# Tuning an antibody Fv against a bacterial UPF0033 protein

The target was a bacterial UPF0033 domain-containing protein, or possibly one domain of it.

Target sequence: MASVKSDQVLDCKGDVCPMPILKTKRAMDSLTSGQVLEMVSTDPGSANDLLSWCERTGNAIVGKEESGGVFTYYVKKK

Starting Fv: VH: QVQLQESGPGLVKPSETLSLTCTVSGFSIGDYGWHWVRQAPGKGLEWLGVILDEDWDNYNTPFTSRLTISVDTSKNQFSLKLSSVTAADTAVYYCARMEERYFPHWGQGTLVTVSS VL: EIVLTQSPDFQSVTPKEKVTITCRASQSVSNLLHWYQQKPDQSPKLLIKHASTLASGIPSRFSGSGSGTDFTLTINSLEAEDAATYYCQQGFSMPFTFGQGTKLEIK

Numbering runs sequentially along each chain rather than by an antibody scheme. All structures and binding effects here were computed, not measured.

The target site combined two loops (V16 to P18, and D43 and P44) with neighbouring helices. It offered hydrophobic surface around P18, I21 and L22, positive charge at K25, R26 and R56, and negative charge at D43 and D49. Each candidate was compared with the reference, meaning the best design so far, initially the starting Fv.

## Candidate 1

Heavy-chain W to Y at position 56 and light-chain F to N at position 92 sent predicted affinity sharply down.

Heavy-chain W56, in CDR-H2, had rested against target I21, W53 and R56, while light-chain F92 made a backbone hydrogen bond to target N48. Tyrosine may have covered that helical surface less well, but the candidate gave no reliable complex to inspect.

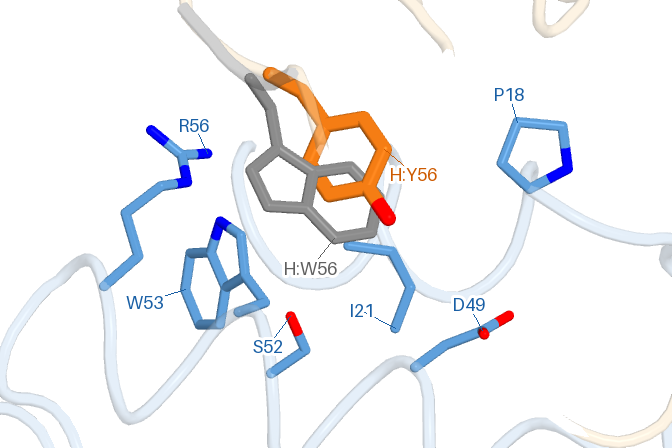
Heavy-chain W to Y at position 56 near target I21, W53 and R56, with the old side chain gray, the new one orange and target residues blue. These views use one predicted model apiece and draw its polar contacts as dashes; the description keeps to bonds found in a majority of the models.

## Candidate 2

Carrying heavy-chain Y to K at position 32 and R to S at position 101, the Fv was predicted to bind far more weakly than the reference.

Heavy-chain Y32 had only grazed target P18. R101, in CDR-H3, had formed salt bridges with target D43 and D49, lain against C17 and G45, and hydrogen-bonded to the G45 backbone. Serine has neither that reach nor that charge, a plausible cause, although the new geometry was uncertain.

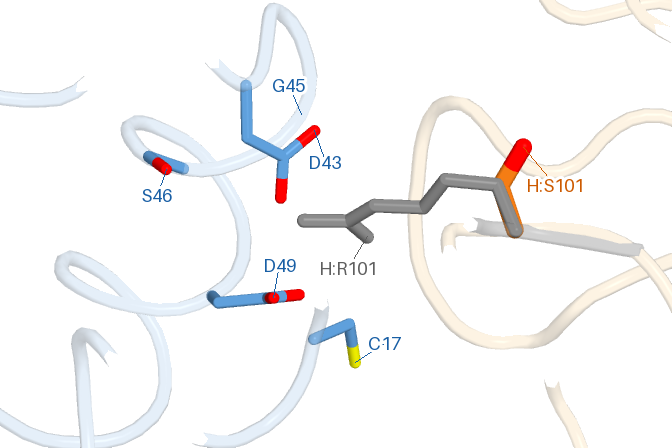
Heavy-chain R to S at position 101, overlaid on the reference pose near target D43, G45 and D49.

## Candidate 3

Heavy-chain D to G at position 31 and Y to Q at position 32 appeared detrimental to predicted binding.

Both original CDR-H1 residues had brushed target P18, and D31 also reached target M19. Such light contacts did not explain the loss, and no dependable new pose emerged.

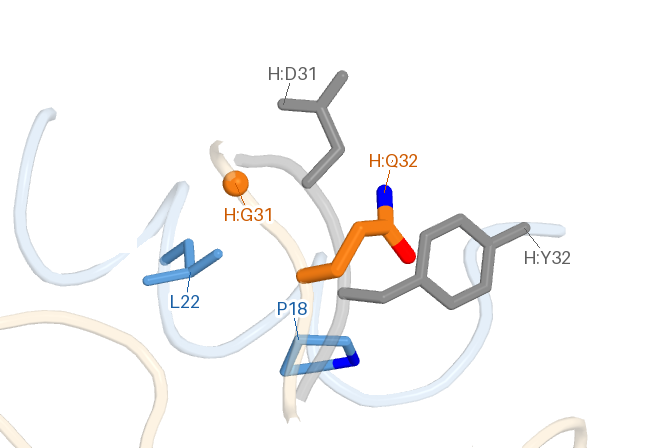
Heavy-chain D to G at position 31 and Y to Q at position 32, overlaid on the reference pose near target P18 and L22.

## Candidate 4

In the calculations, heavy-chain D to T at position 55, D to F at position 57 and E to F at position 100, with light-chain M to R at position 94, severely compromised binding.

Heavy-chain D55 and D57 had paired with target K25 and R56, and E100 had leaned on target V16. Light-chain M94 had skimmed target D49. The binding mode was unresolved, but neutral replacements could not have kept either salt bridge.

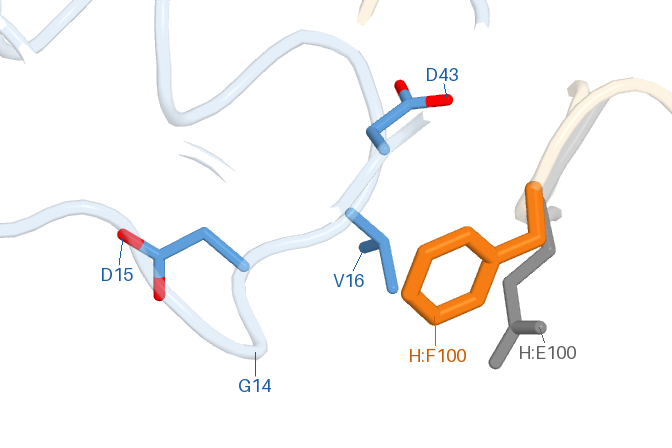
Heavy-chain E to F at position 100 near target D15, V16 and D43.

## Candidate 5

With heavy-chain D to T at position 31, L to F at position 52, E to A at position 100 and R to I at position 101 in place, predicted binding fell steeply.

Isoleucine could not reproduce the arginine's pairing with target D43 and D49, and phenylalanine may have crowded target P18, where heavy-chain L52 had sat. Without a trustworthy structure, both remained inferences.

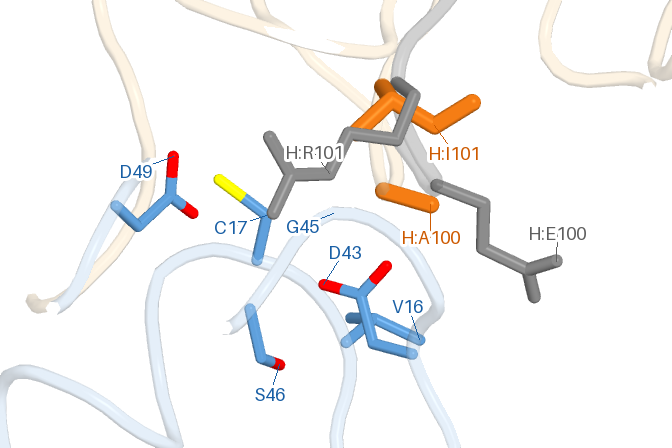
Heavy-chain R to I at position 101 and E to A at position 100, overlaid on the reference pose near target V16, D43 and D49.

## Candidate 6

Heavy-chain D to W at position 57 and R to L at position 101, plus light-chain S to F at position 30 and L to Q at position 32, took computed affinity a long way down.

The heavy-chain mutations removed the charged partners of target R56, D43 and D49, while glutamine put a polar group where leucine had met target P44. These losses probably added up, though the Fv could not be placed reliably.

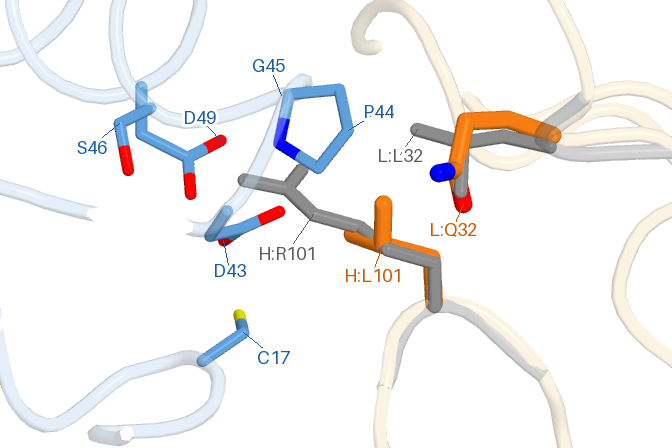
Heavy-chain R to L at position 101 and light-chain L to Q at position 32, overlaid on the reference pose near target D43, P44 and D49.

## Candidate 7

Carrying heavy-chain D to F at position 55 and E to W at position 100, the Fv formed a much weaker modelled interaction than the reference.

Large aromatics replaced the acids beside target K25 and V16. Losing the K25 salt bridge or adding bulk could have hurt, but the pose was too uncertain to tell.

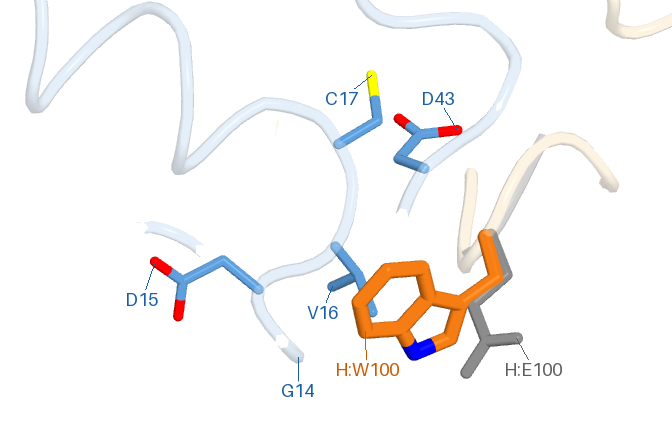
Heavy-chain E to W at position 100, overlaid on the reference pose near target V16 and C17.

## Candidate 8

Heavy-chain L to I at position 52, D to K at position 53 and D to N at position 55, with light-chain F to S at position 92, appeared highly detrimental to predicted binding.

Both aspartates had formed salt bridges with target K25, so an amide and a lysine plausibly turned attraction into repulsion. No firm model showed whether the contacts with target P18 and N48 survived.

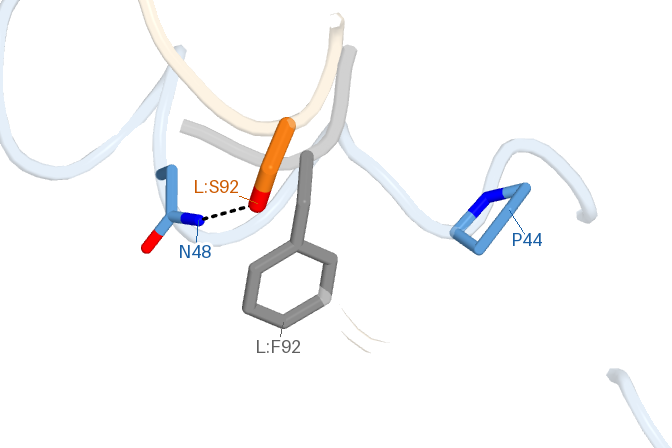
Light-chain F to S at position 92 near target P44 and N48.

## Candidate 9

According to the modelling, heavy-chain D to G at position 31 and L to A at position 52 greatly boosted binding. This candidate became the reference, with both mutations carried forward.

Heavy-chain A52 still sat against target P18, G31 just grazed target M19, and the pose shifted. Heavy-chain W56 gained target P18 and lost W53. Heavy-chain D53 and D55 formed salt bridges with target R26, while D53 gave up its bridge to K25 and heavy-chain D57 lost its backbone hydrogen bond to target R56.

The smaller alanine may have let CDR-H2 settle differently around the proline. G31 had also appeared in candidate 3, but neither mutation was tested alone.

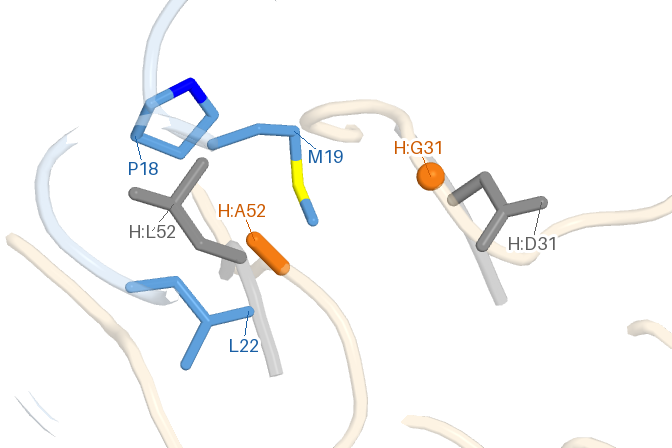
Heavy-chain L to A at position 52 and D to G at position 31 near target P18, M19 and L22, with the old binder overlaid on the new pose.

## Candidate 10

With heavy-chain D to Y at position 55 and light-chain L to Y at position 32 in place, expected binding dropped far below the new reference.

Heavy-chain D55 had made a backbone hydrogen bond to target K25 and a salt bridge with R26, and light-chain L32 had rested on target P44. The tyrosines removed a charge and may have been too bulky, though their placement was unclear.

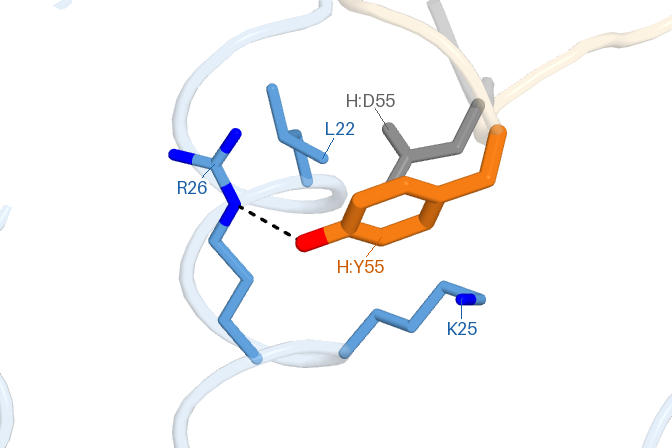
Heavy-chain D to Y at position 55 near target L22, K25 and R26.

## Candidate 11

Heavy-chain G to M at position 33 and R to M at position 101 pushed predicted affinity sharply down.

Methionine kept some of arginine's length but offered no charge to target D43 and D49. Heavy-chain G33 had lightly touched target C17 and P18, perhaps leaving little room for a side chain. No convincing complex resulted.

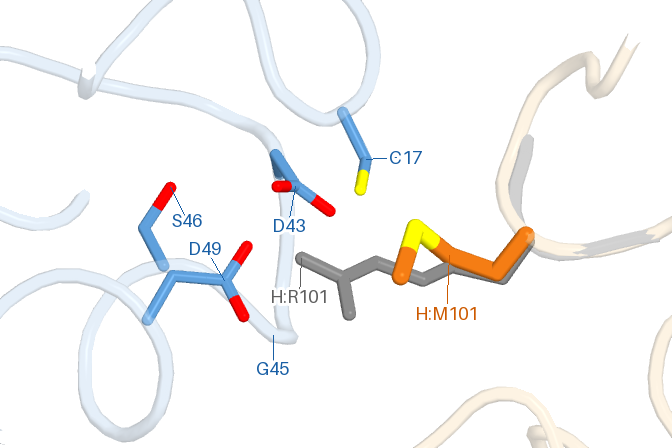
Heavy-chain R to M at position 101, overlaid on the reference pose near target C17, D43 and D49.

## Candidate 12

Carrying heavy-chain I to L at position 29, D to L at position 53, D to E at position 55 and M to E at position 98, the Fv was predicted to bind much less tightly than the reference.

One partner of target R26 lost its charge and the other grew longer. Heavy-chain M98 had lain against target C17, where burying a glutamate could be costly. The new contacts could not be established.

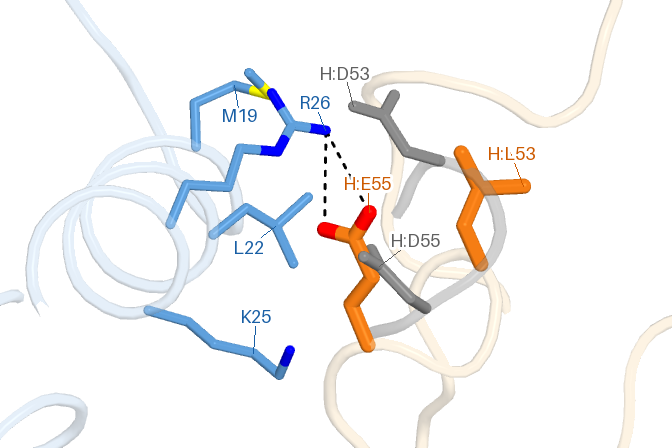
Heavy-chain D to E at position 55 and D to L at position 53 near target L22, K25 and R26.

## Candidate 13

Heavy-chain D to V at position 53, E to Y at position 99, E to R at position 100 and P to D at position 104 appeared beneficial to predicted binding. All four passed into the new reference.

Heavy-chain Y99 settled against target V16, whereas E99 had made no steady contact. R100 only brushed that valine, as E100 had, and position 104 still had no stable partner.

Heavy-chain V53 merely grazed target L22. The salt bridge to target R26 passed from heavy-chain D53 and D55 to E54, and heavy-chain D57 engaged target R56 through both charge and a backbone hydrogen bond. Heavy-chain M98 lost target C17. Aromatic cover for the valine and the rearranged charge pairs may both have helped, but no mutation was isolated.

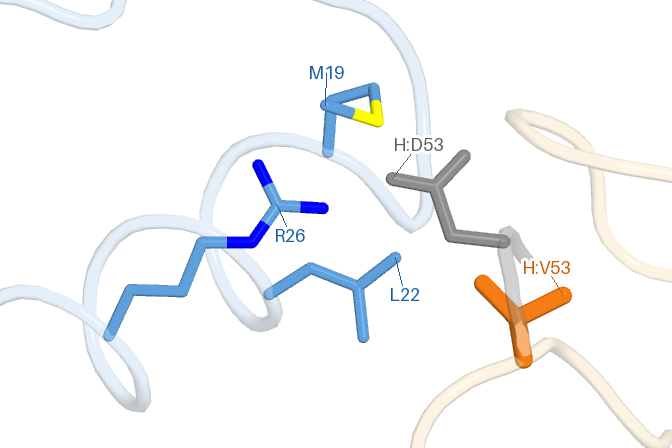
Heavy-chain D to V at position 53 near target M19, L22 and R26.

## Candidate 14

In the calculations, heavy-chain N to H at position 58 and R to Y at position 101, with light-chain S to L at position 93 and M to H at position 94, badly compromised binding.

Heavy-chain N58 had hydrogen-bonded to target S52, and light-chain S93 had fitted against target N48. Their replacements could not be located with confidence, but a likely problem was tyrosine's inability to form salt bridges with target D43 and D49.

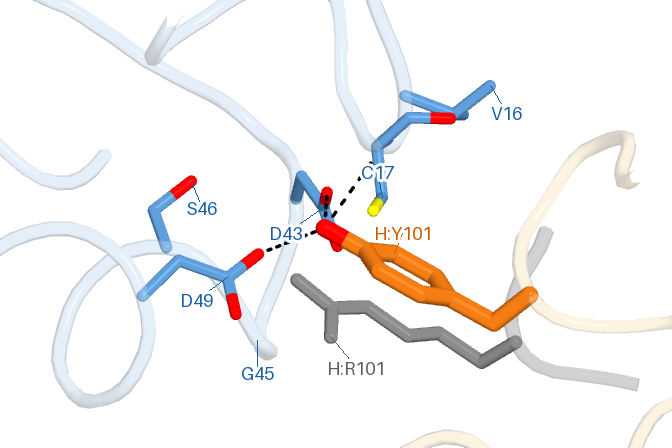
Heavy-chain R to Y at position 101 near target D43, G45 and D49.

## Candidate 15

With heavy-chain V to T at position 53 and light-chain M to H at position 94 in place, modelled binding fell sharply.

Threonine lost valine's faint contact with target L22, histidine skimmed target D49 as methionine had, and heavy-chain W56 gained contact with D49. These small changes did not explain so large a drop.

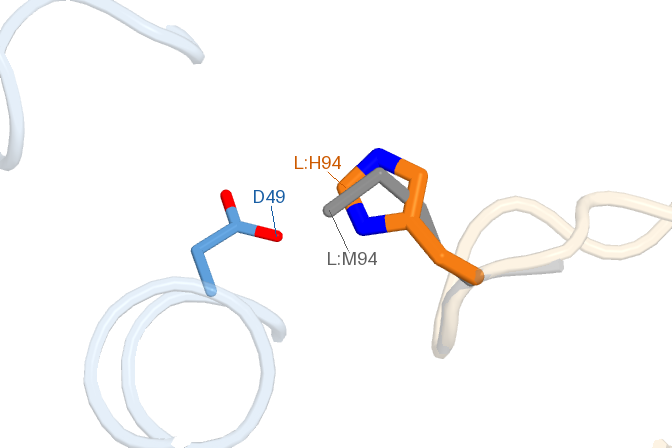
Light-chain M to H at position 94 near target D49.

## Candidate 16

Heavy-chain G to Y at position 33 and E to D at position 54 drove computed affinity far down.

Heavy-chain E54 had made a backbone hydrogen bond to target K25 and a salt bridge with R26. Aspartate may have fallen short, or tyrosine may have crowded target C17 and P18. No reliable pose distinguished these possibilities.

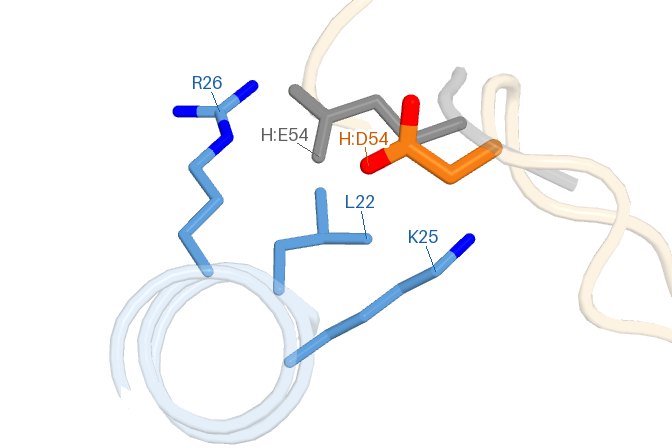
Heavy-chain E to D at position 54 near target K25 and R26.

## Candidate 17

Carrying heavy-chain G to I at position 31, G to V at position 33, E to K at position 54 and D to Q at position 57, the Fv had a far weaker predicted interaction than the reference.

Branched side chains replaced the glycines beside target P18, and target R26 and R56 lost their acidic partners. Crowding and charge mismatch were both plausible, although the arrangement stayed unresolved.

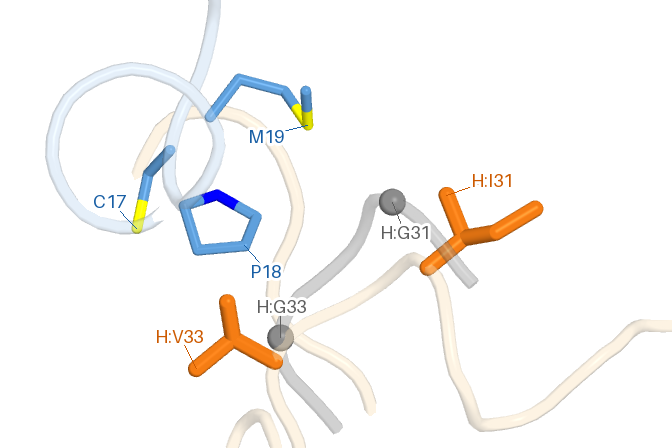
Heavy-chain G to V at position 33 and G to I at position 31 near target C17, P18 and M19.

## Candidate 18

According to the modelling, heavy-chain D to K at position 55, N to D at position 58 and Y to F at position 99, with light-chain S to R at position 93, greatly weakened binding.

Heavy-chain D58 lost the hydrogen bond to target S52, which light-chain R93 took up in place of serine's contact with target N48. Heavy-chain D57 lost both links to target R56, and light-chain F92 traded its hydrogen bond with N48 for packing. Heavy-chain F99 still covered target V16, and position 55 had no steady contact before or after, so the disturbed polar network seemed the likelier cause.

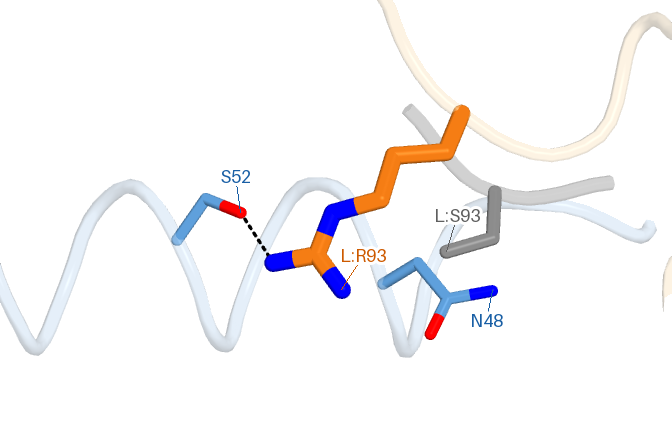
Light-chain S to R at position 93 near target N48 and S52.

## What the predictions favored

Candidate 13 was the best overall, with far better predicted binding than the start and a moderately confident interface. It carried heavy-chain G31, A52, V53, Y99, R100 and D104, with the light chain unchanged.

Final Fv: VH: QVQLQESGPGLVKPSETLSLTCTVSGFSIGGYGWHWVRQAPGKGLEWLGVIAVEDWDNYNTPFTSRLTISVDTSKNQFSLKLSSVTAADTAVYYCARMYRRYFDHWGQGTLVTVSS VL: EIVLTQSPDFQSVTPKEKVTITCRASQSVSNLLHWYQQKPDQSPKLLIKHASTLASGIPSRFSGSGSGTDFTLTINSLEAEDAATYYCQQGFSMPFTFGQGTKLEIK

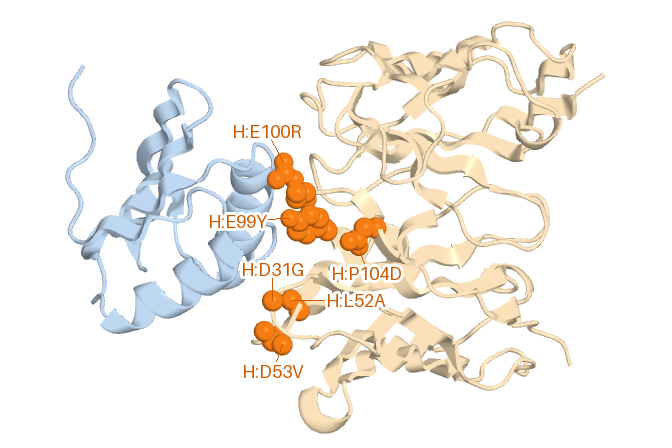
The whole final complex, with the target pale blue, the binder pale orange and side chains that differ from the start as orange spheres.

Mutations always came in groups, so preferences at single positions remained inferences. The predictions favored matched charges: heavy-chain R101 for target D43 and D49, and acidic heavy-chain E54 and D57 for target R26 and R56.

For packing, they favored a small heavy-chain A52 at target P18, a broad W56 across target P18, I21 and L22, and an aromatic Y99 at target V16. Light-chain L32 and F92 gave target P44 hydrophobic cover. On the polar side, heavy-chain N58 hydrogen-bonded to target S52, while light-chain F92 and the small S93 met target N48.

The changes to avoid, judging by the candidates predicted to bind worse, were replacing heavy-chain R101 with a neutral residue, enlarging heavy-chain G33, and removing the acids that faced target R26 and R56 without another to take over.